The starting design is a nanobody (VHH) that sits with its CDR3 between the strands and helices of an ABM domain-containing protein from Gimesia aquarii. All structures and binding effects here are computed estimates, and only experiments could confirm them.

Target sequence: MIMSEKVIVEWAPFTLAEGISEPALLKASEALQEGFLRKQKGFLRRDLLKREGRQWVDVIHWASNEDASSAMQAVNESTSCQAYFQLMENIEAAEGDMVHFTKVRSWE

Starting nanobody: QVQLVESGGGLVQAGGSLRLSCAASGFTFSLNAMHWYRQAPGKEREWVAAIEAGDDDTHYADSVKGRFTISRDNAKNTVYLQMNSLKPEDTAVYYCNVRIPTSYYRPKEYWGQGTQVTVSA

Computed backbone of the complex, before any changes:
């Protein structure tokens, strides 16, 4: 029997708070990547996407649902995660709520 | 519990100055960006200024650039807004704001009660 865990794709849209510049967001994003995400078990890949206005999406790939859940719980103890999330508004983003997907197939 | 208390508002002649203060408690002040907003009668609340945690970089709405200065004193858990060259259109209730990351990607927002600034011609 081979492990059947499938990659989980996290879709995390957010609205950047008014008055926060793109360079400020990117600086906090780099700190989050180096100080938190790179160290999480099961972290595979991250893309930060931008739309018009203050609309953004983090797309994060995890090796399993358990790894994604564990990272989510660990966020509260991470100062780099807190420094990143405080830059966002607590409103529905144009791209919707956070959701997780199971990756079924990918092509190159 | 998070509390934000603004003070320093009042009535001032056009061209004058005021300094607003916002005393904060109930969270780790030095780790959070702080913001000022304002709301004039009959208008939506609008962002005025922000000061980042750590390196204290500052950002301003175009309408106040060069006239307003945001600053913070981490030892006193206080953020300030120095308002110079005041104009009648600066008349508003001014609010202090902080966003505390209590959940993933959706921080909880906290607001003070506001302090009235009135600029007479």
């Amino acid at each position: 029997m081979i492990m059947s865990e499938k990659v989980i794709v996290e879709w995390a849209p957010f609205t950047l708070a008014e008055g926060i510049s793109e360079p400020a967001l990117l600086k906090a994003s780099e700190a989050l990547q180096e100080g938190f995400l790179r160290k999480q078990k099961g972290f595979l890949r991250r893309d930060l996407l931008k739309r018009e206005g203050r609309q953004w999406v983090d797309v994060i790939h995890w090796a399993s649902n358990e790894d994604a859940s564990s990272a989510m719980q660990a966020v509260n103890e991470s100062t780099s995660c807190q420094a990143y999330f405080q830059l966002m508004e607590n409103i529905e983003a144009a791209e919707g709520d956070m959701v997780h997907f199971t990756k079924v197939r990918s092509w190159e | 519990q998070v509390q934000l208390v603004e003070s320093g508002g009042g009535l001032v002649q056009a061209g004058g100055s005021l300094r607003l203060s916002c005393a904060a408690s109930g969270f780790t002040f030095s780790l959070n960006a702080m913001h000022w907003y304002r709301q004039a009668p009959g208008k939506e609340r609008e962002w005025v200024a922000a000061i980042e945690a750590g390196d204290d970089d500052t950002h301003y709405a175009d309408s106040v650039k060069g006239r307003f200065t945001i600053s913070r004193d981490n030892a006193k858990n206080t953020v300030y807004l120095q308002m110079n060259s005041l104009k009648p259109e600066d008349t508003a209730v001014y609010y202090c704001n902080v966003r505390i990351p209590t959940s993933y990607y959706r921080p909880k927002e906290y607001w003070g009660q506001g302090t009235q600034v009135t600029v007479s011609a």

Numbering runs sequentially along each chain, with no antibody scheme, and residues belong to the nanobody unless marked as the target's. In CDR3, Y104 and Y105 lie among hydrophobic target side chains and hydrogen-bond to target E10 and D58, respectively, with P101 and P107 making contacts on either side. The backbones of CDR1 residues L31 and A33 hydrogen-bond to target Q86, CDR2 residue D55 forms a salt bridge with target K27, and framework residue W47 rests on target E18 and G19. Each variant is compared with the template, the best design up to that point.

L31I/Y105P is predicted to impair binding severely, and the variant has no reliable placement on the target. Y105 normally touches target A12, F14, Y84, F85, M88 and M98 while bonding to target D58. Proline cannot fill that space and constrains the loop, which probably matters more than exchanging leucine for its isomer at a backbone contact.

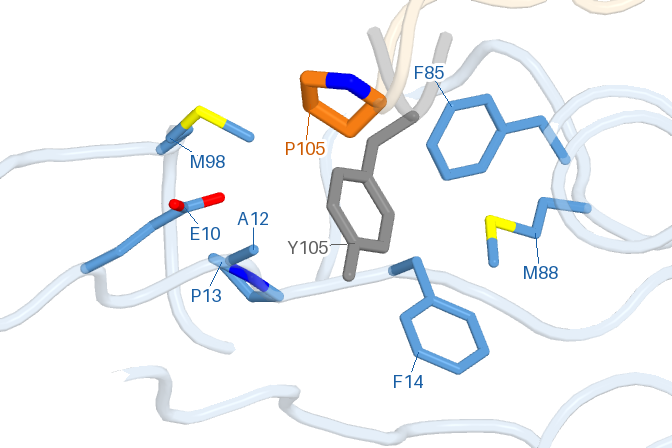
Y105P overlaid on the template pose near target F14, F85 and M88, with the old side chain gray, the new one orange and target residues blue. Each close-up shows one of several predicted models, with close polar atoms joined by dashes; the text goes by what most predictions agree on, which may be fewer bonds.

With P101G, predicted affinity decreases sharply and the binding mode becomes uncertain. The proline ring lies against target Q82 and F85 on a helix. Glycine removes that surface and frees the backbone, so it may cost both packing and the shape of CDR3.

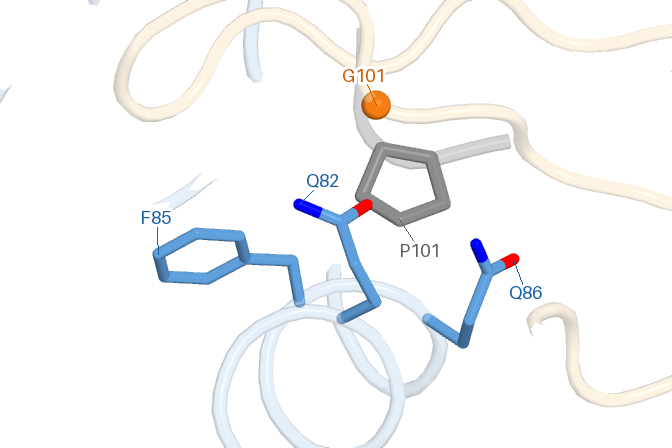
P101G beside target Q82, F85 and Q86.

Y104E/R106K underperforms badly in silico, with no dependable pose. Y104 bonds to target E10 and lies against target M72, V75, F85 and M98, while R106 bonds to the backbone of target P13. Glutamate would put a negative charge in a greasy pocket beside another acid, a likely problem, although the shorter lysine may contribute.

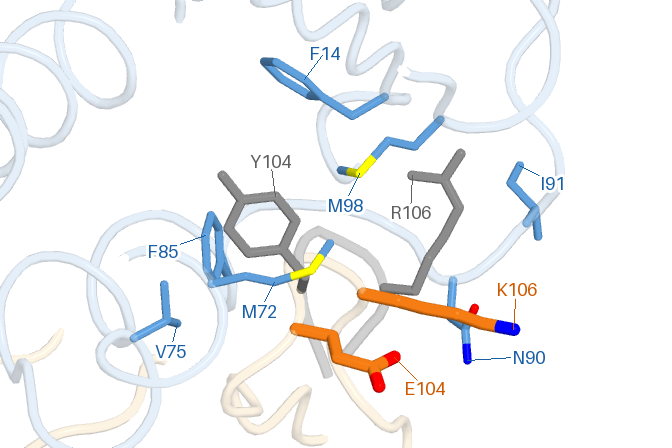
Y104E/R106K overlaid on the template pose, with target F14, M72, F85 and M98.

E52D/Y104F is far inferior by the score and cannot be docked with confidence. E52, in CDR2, only grazes target A24. Phenylalanine keeps the ring at 104 but lacks the hydroxyl, suggesting that target E10 needs a hydrogen-bond donor, though the two substitutions are not separated.

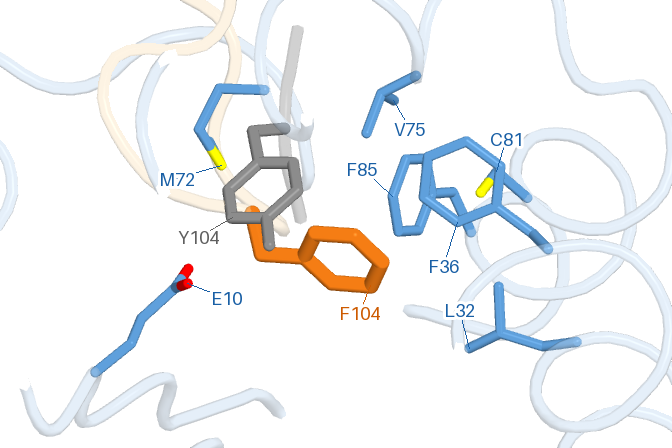
Y104F among target E10, F36, M72, V75 and F85.

N32H/Y105G is predicted to weaken binding greatly, leaving the pose unresolved. N32, in CDR1, has only a glancing contact with target Q86. Glycine at 105 removes both the ring and the partner of target D58, making it the more plausible cause.

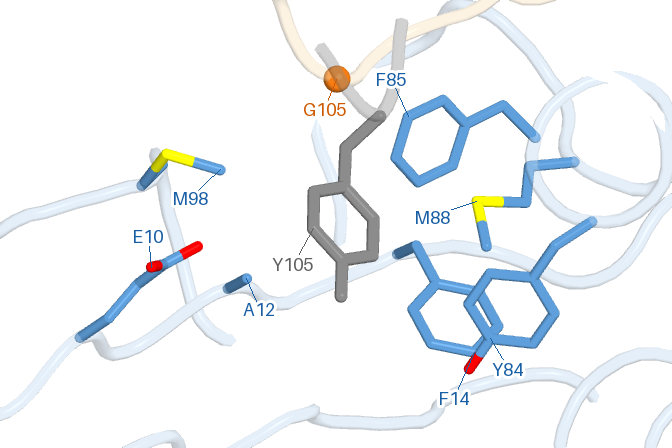
Y105G overlaid on the template pose, with target A12, F14, Y84, F85 and M88.

For T102Y/Y104D, predicted affinity falls steeply and no credible complex emerges. T102 merely brushes target N76, and tyrosine adds considerable bulk there. Aspartate at 104 would underfill the pocket and bring like charge toward target E10, echoing the glutamate variant.

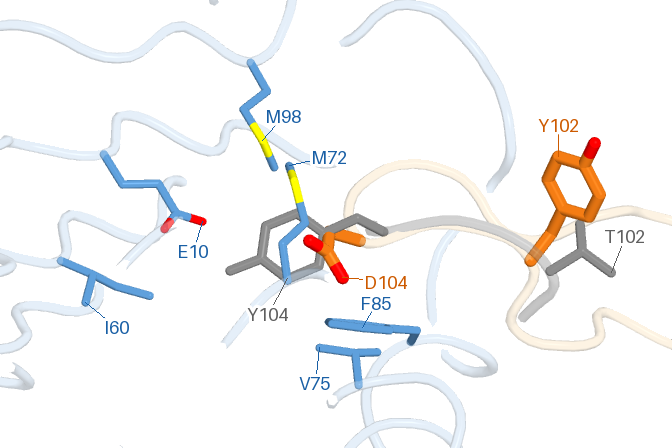
T102Y/Y104D overlaid on the template pose, with target E10, M72, V75 and F85.

S103G/Y104W outperforms the template by a wide margin in silico. Tryptophan keeps the hydrogen bond to target E10 and the hydrophobic contacts of tyrosine, and also reaches target F36. G103 lightly touches target V75, N76 and F85, where serine touched only the last. The indole probably fills the pocket better while still donating a hydrogen bond, and glycine may help the loop accommodate it. Both are carried into the new template.

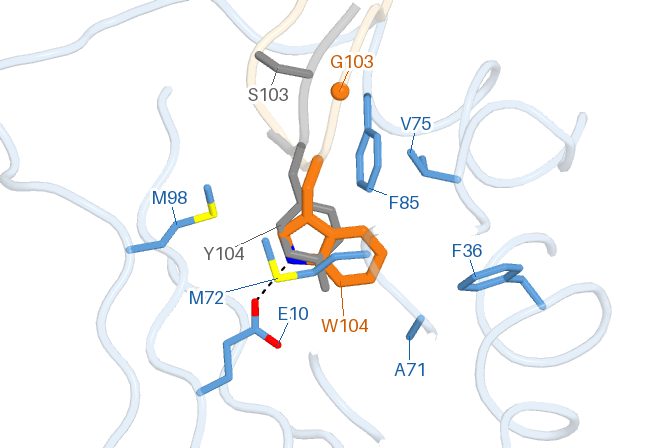
S103G/Y104W with target E10, F36, M72, V75 and F85.

N32H/W104Y is much inferior by the score, without a trustworthy pose. It returns to the smaller ring, which did not reach target F36, and alters the marginal contact with target Q86. G103 is still present, so the glycine is not sufficient in this combination.

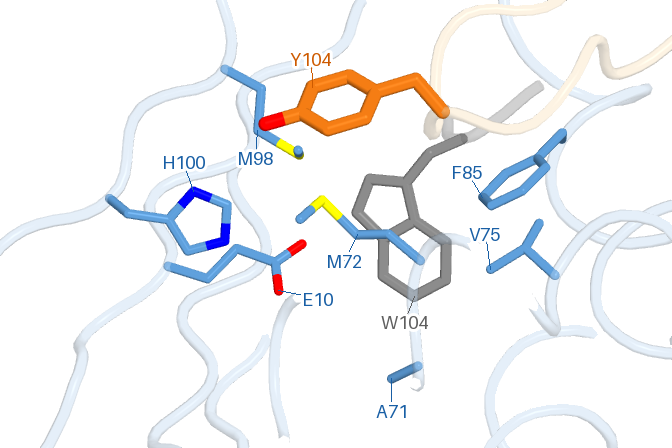
W104Y with target E10, M72, V75, F85 and M98.

P101G, now on the tryptophan template, is predicted to impair binding heavily, and the placement is again uncertain. Here the proline contacts target Q82, F85 and Q86. The larger ring at 104 apparently cannot compensate for losing its packing or rigidity.

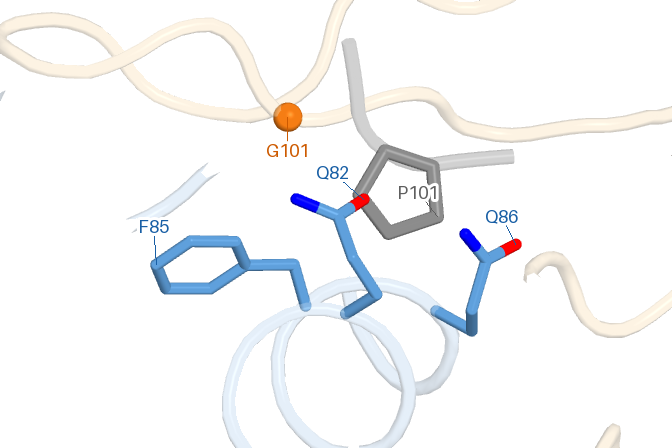
P101G in the W104 background, beside target Q82, F85 and Q86.

D55E/R106K underperforms markedly in silico. D55 pairs with target K27, and R106 bonds to the backbone of target P13 and touches target M98, but neither replacement holds a lasting contact. Both charges are conserved, so reach and geometry seem to matter at one or both positions.

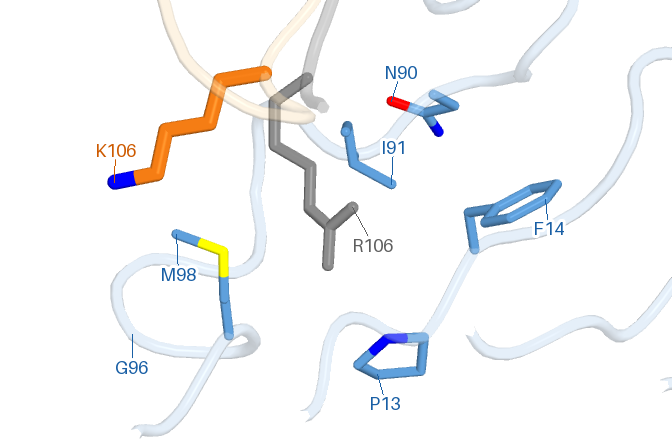
R106K near target P13, F14 and M98.

With R99W, predicted affinity drops a long way and the model finds no convincing pose. R99, in CDR3, lies against target A17 and E89, both in loops. A rigid, neutral indole probably suits this spot less than a flexible, positive chain near the glutamate.

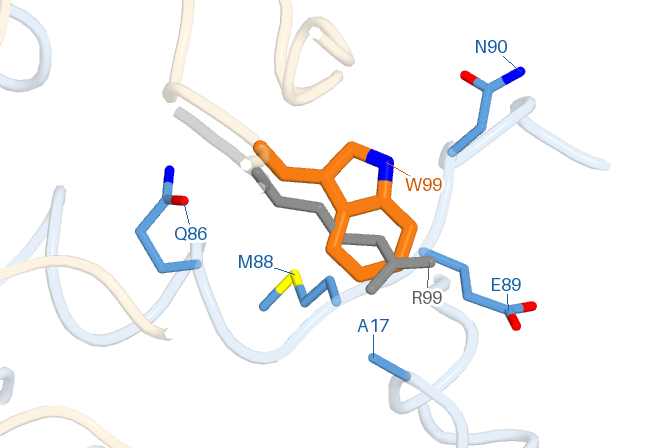
R99W beside target A17, M88, E89 and N90.

P107V is superior by the score. Proline rests on target M88, whereas valine makes light contacts across target F85, Q86, M88, E89 and N90. The hydrogen bonds from L31 to target Q86 and from R106 to target P13 disappear, so the contacts do not readily explain the gain. Releasing the proline constraint may let the loop settle better. V107 joins the template.

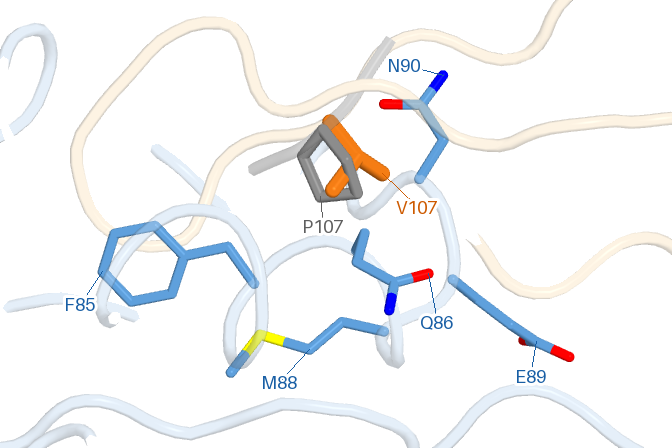
P107V alongside target F85, Q86, M88, E89 and N90.

Y105R is predicted to weaken binding substantially. Arginine forms salt bridges with target E10 and D58 but gives up tyrosine's contacts with target F14, Y84 and M88. Elsewhere, L31 picks up target T79, while A50 and H59 leave target G19. Charge pairing seems a poor trade for an aromatic ring in this largely hydrophobic site.

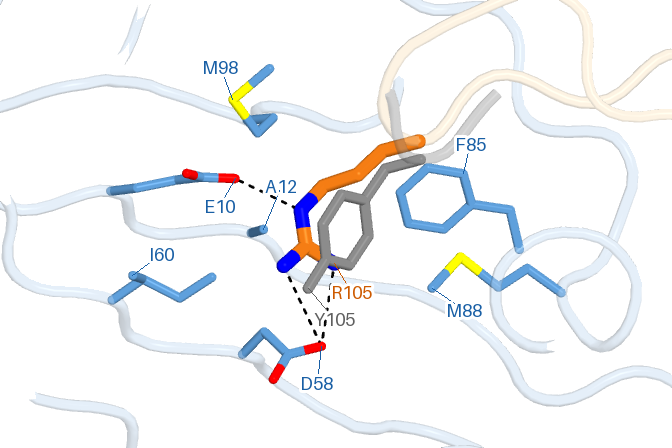
Y105R with target E10, A12, D58, F85 and M88.

L31T/R99K is predicted to improve binding. T31 restores the backbone hydrogen bond to target Q86, and K99 touches target A17 and E89, where arginine in this template reaches only the alanine. V107 also settles against target M88, and E109 gains a hydrogen bond to the backbone of target N90. The edge of the interface appears to fit more closely, though neither substitution can take the credit alone. Both enter the template.

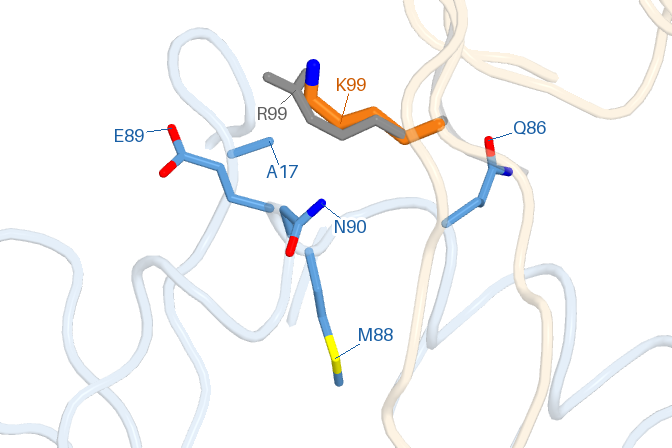
R99K near target A17, E89 and N90.

E52N leaves predicted affinity essentially unchanged. Glutamate skims target G19, I20, S21 and A24, while asparagine skims target A24, Q86 and L87. The T31 hydrogen bond, the D55 salt bridge and the contact of V107 with target F85 are lost without evident cost, suggesting some slack at the periphery. The template keeps E52.

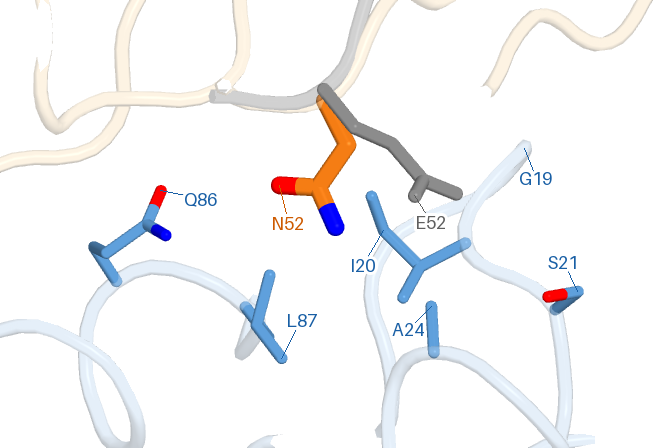
E52N near target I20, A24, Q86 and L87.

K108E/E109S scores about level with the template and is not retained. Position 108 has no persistent target contact with either charge. Serine loses the packing and hydrogen bond of E109 with target N90, and V107 slips off target M88, so these contacts at the end of CDR3 appear dispensable.

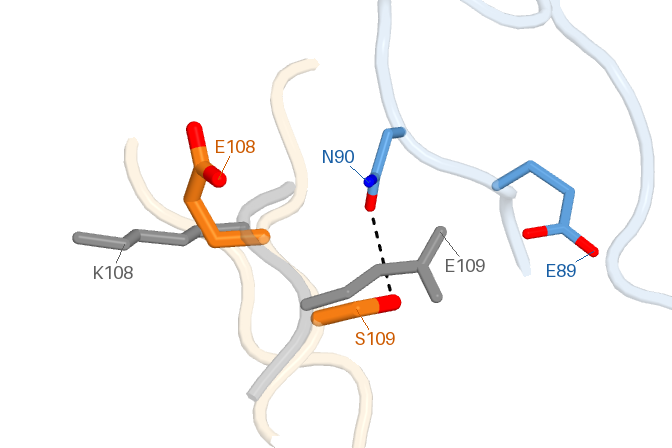
K108E/E109S near target E89 and N90.

N32H/A33I performs on a par with the template in silico and is not kept. H32 stays at the fringe of target Q86, while I33 preserves the backbone bond to that residue and adds side-chain packing. The gain may be offset by H35 leaving target I20 and A50 leaving target G19. Tolerance of histidine here suggests that the earlier N32H variants suffered mainly from their substitutions at 104 and 105.

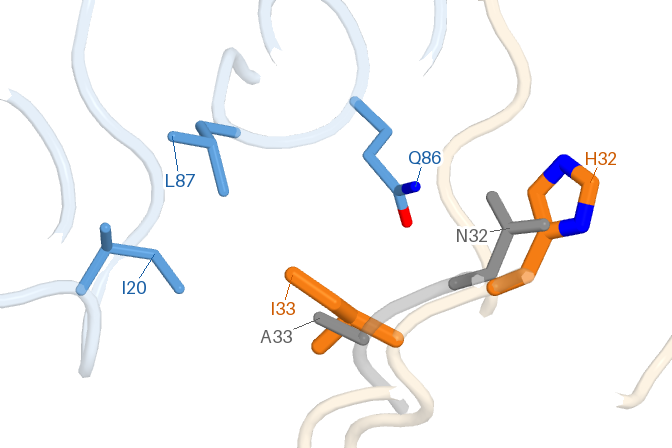
N32H/A33I beside target I20, Q86 and L87.

N32D/T102S is predicted to impair binding. D32 still only grazes target Q86, serine loses threonine's light touch on target N76, and the T31 hydrogen bond goes. That bond has been lost before without penalty, so the contacts give no clear explanation. The added charge or the loss of threonine's branching could be responsible.

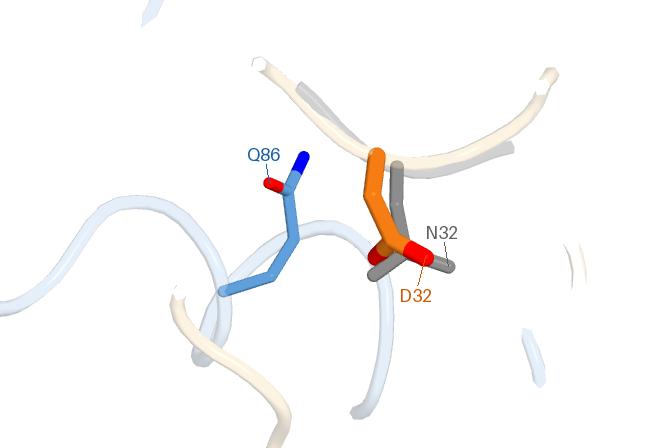
N32D beside target Q86.

R106I makes little difference to predicted binding, and the template stands. R106 has no stable target contact by this stage. Isoleucine finds target A93, while T31 and E109 lose their hold on target Q86 and N90, possibly an even exchange.

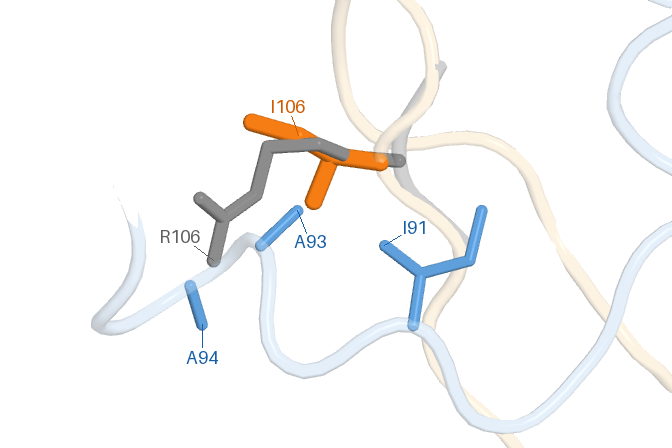
R106I near target I91, A93 and A94.

The best design overall carries L31T/R99K/S103G/Y104W/P107V. It is far superior to the starting design by the score, and its interface is predicted with confidence.

Final nanobody: QVQLVESGGGLVQAGGSLRLSCAASGFTFSTNAMHWYRQAPGKEREWVAAIEAGDDDTHYADSVKGRFTISRDNAKNTVYLQMNSLKPEDTAVYYCNVKIPTGWYRVKEYWGQGTQVTVSA

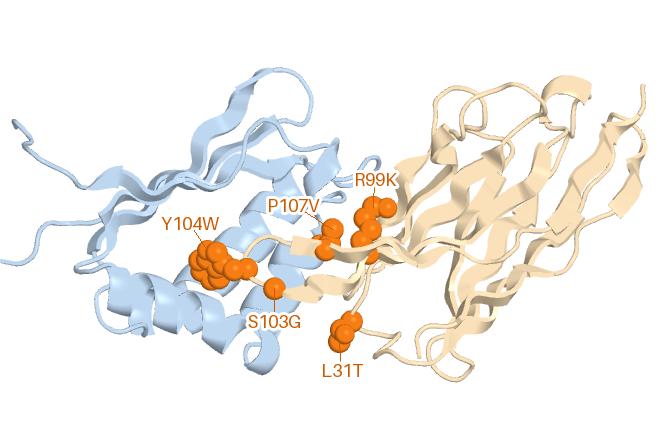
The final complex, with the target pale blue, the nanobody pale orange and side chains that differ from the start as orange spheres.

The predictions favor an interface carried by two neighboring CDR3 aromatics, each combining hydrophobic bulk with a hydrogen-bond donor for a target acid. Position 104 does best as tryptophan, alongside G103, bonding to target E10 and filling the pocket lined by target F36, W62, M72, V75, F85 and M98. Position 105 favors tyrosine, which bonds to target D58 amid target F14, Y84, F85 and M88. Proline at 101 and valine at 107 support this pair, and a flexible, positive side chain at 99 suits the approach to target E89. Around this core, the best design has T31 and A33 bonding through their backbones to target Q86 and D55 paired with target K27, while positions 52, 106, 108 and 109 tolerate some change. The predictions argue against charged or small residues at 104 and 105, a ring without a donor at 104, glycine at 101, tryptophan at 99, and the pairs D55E/R106K and N32D/T102S.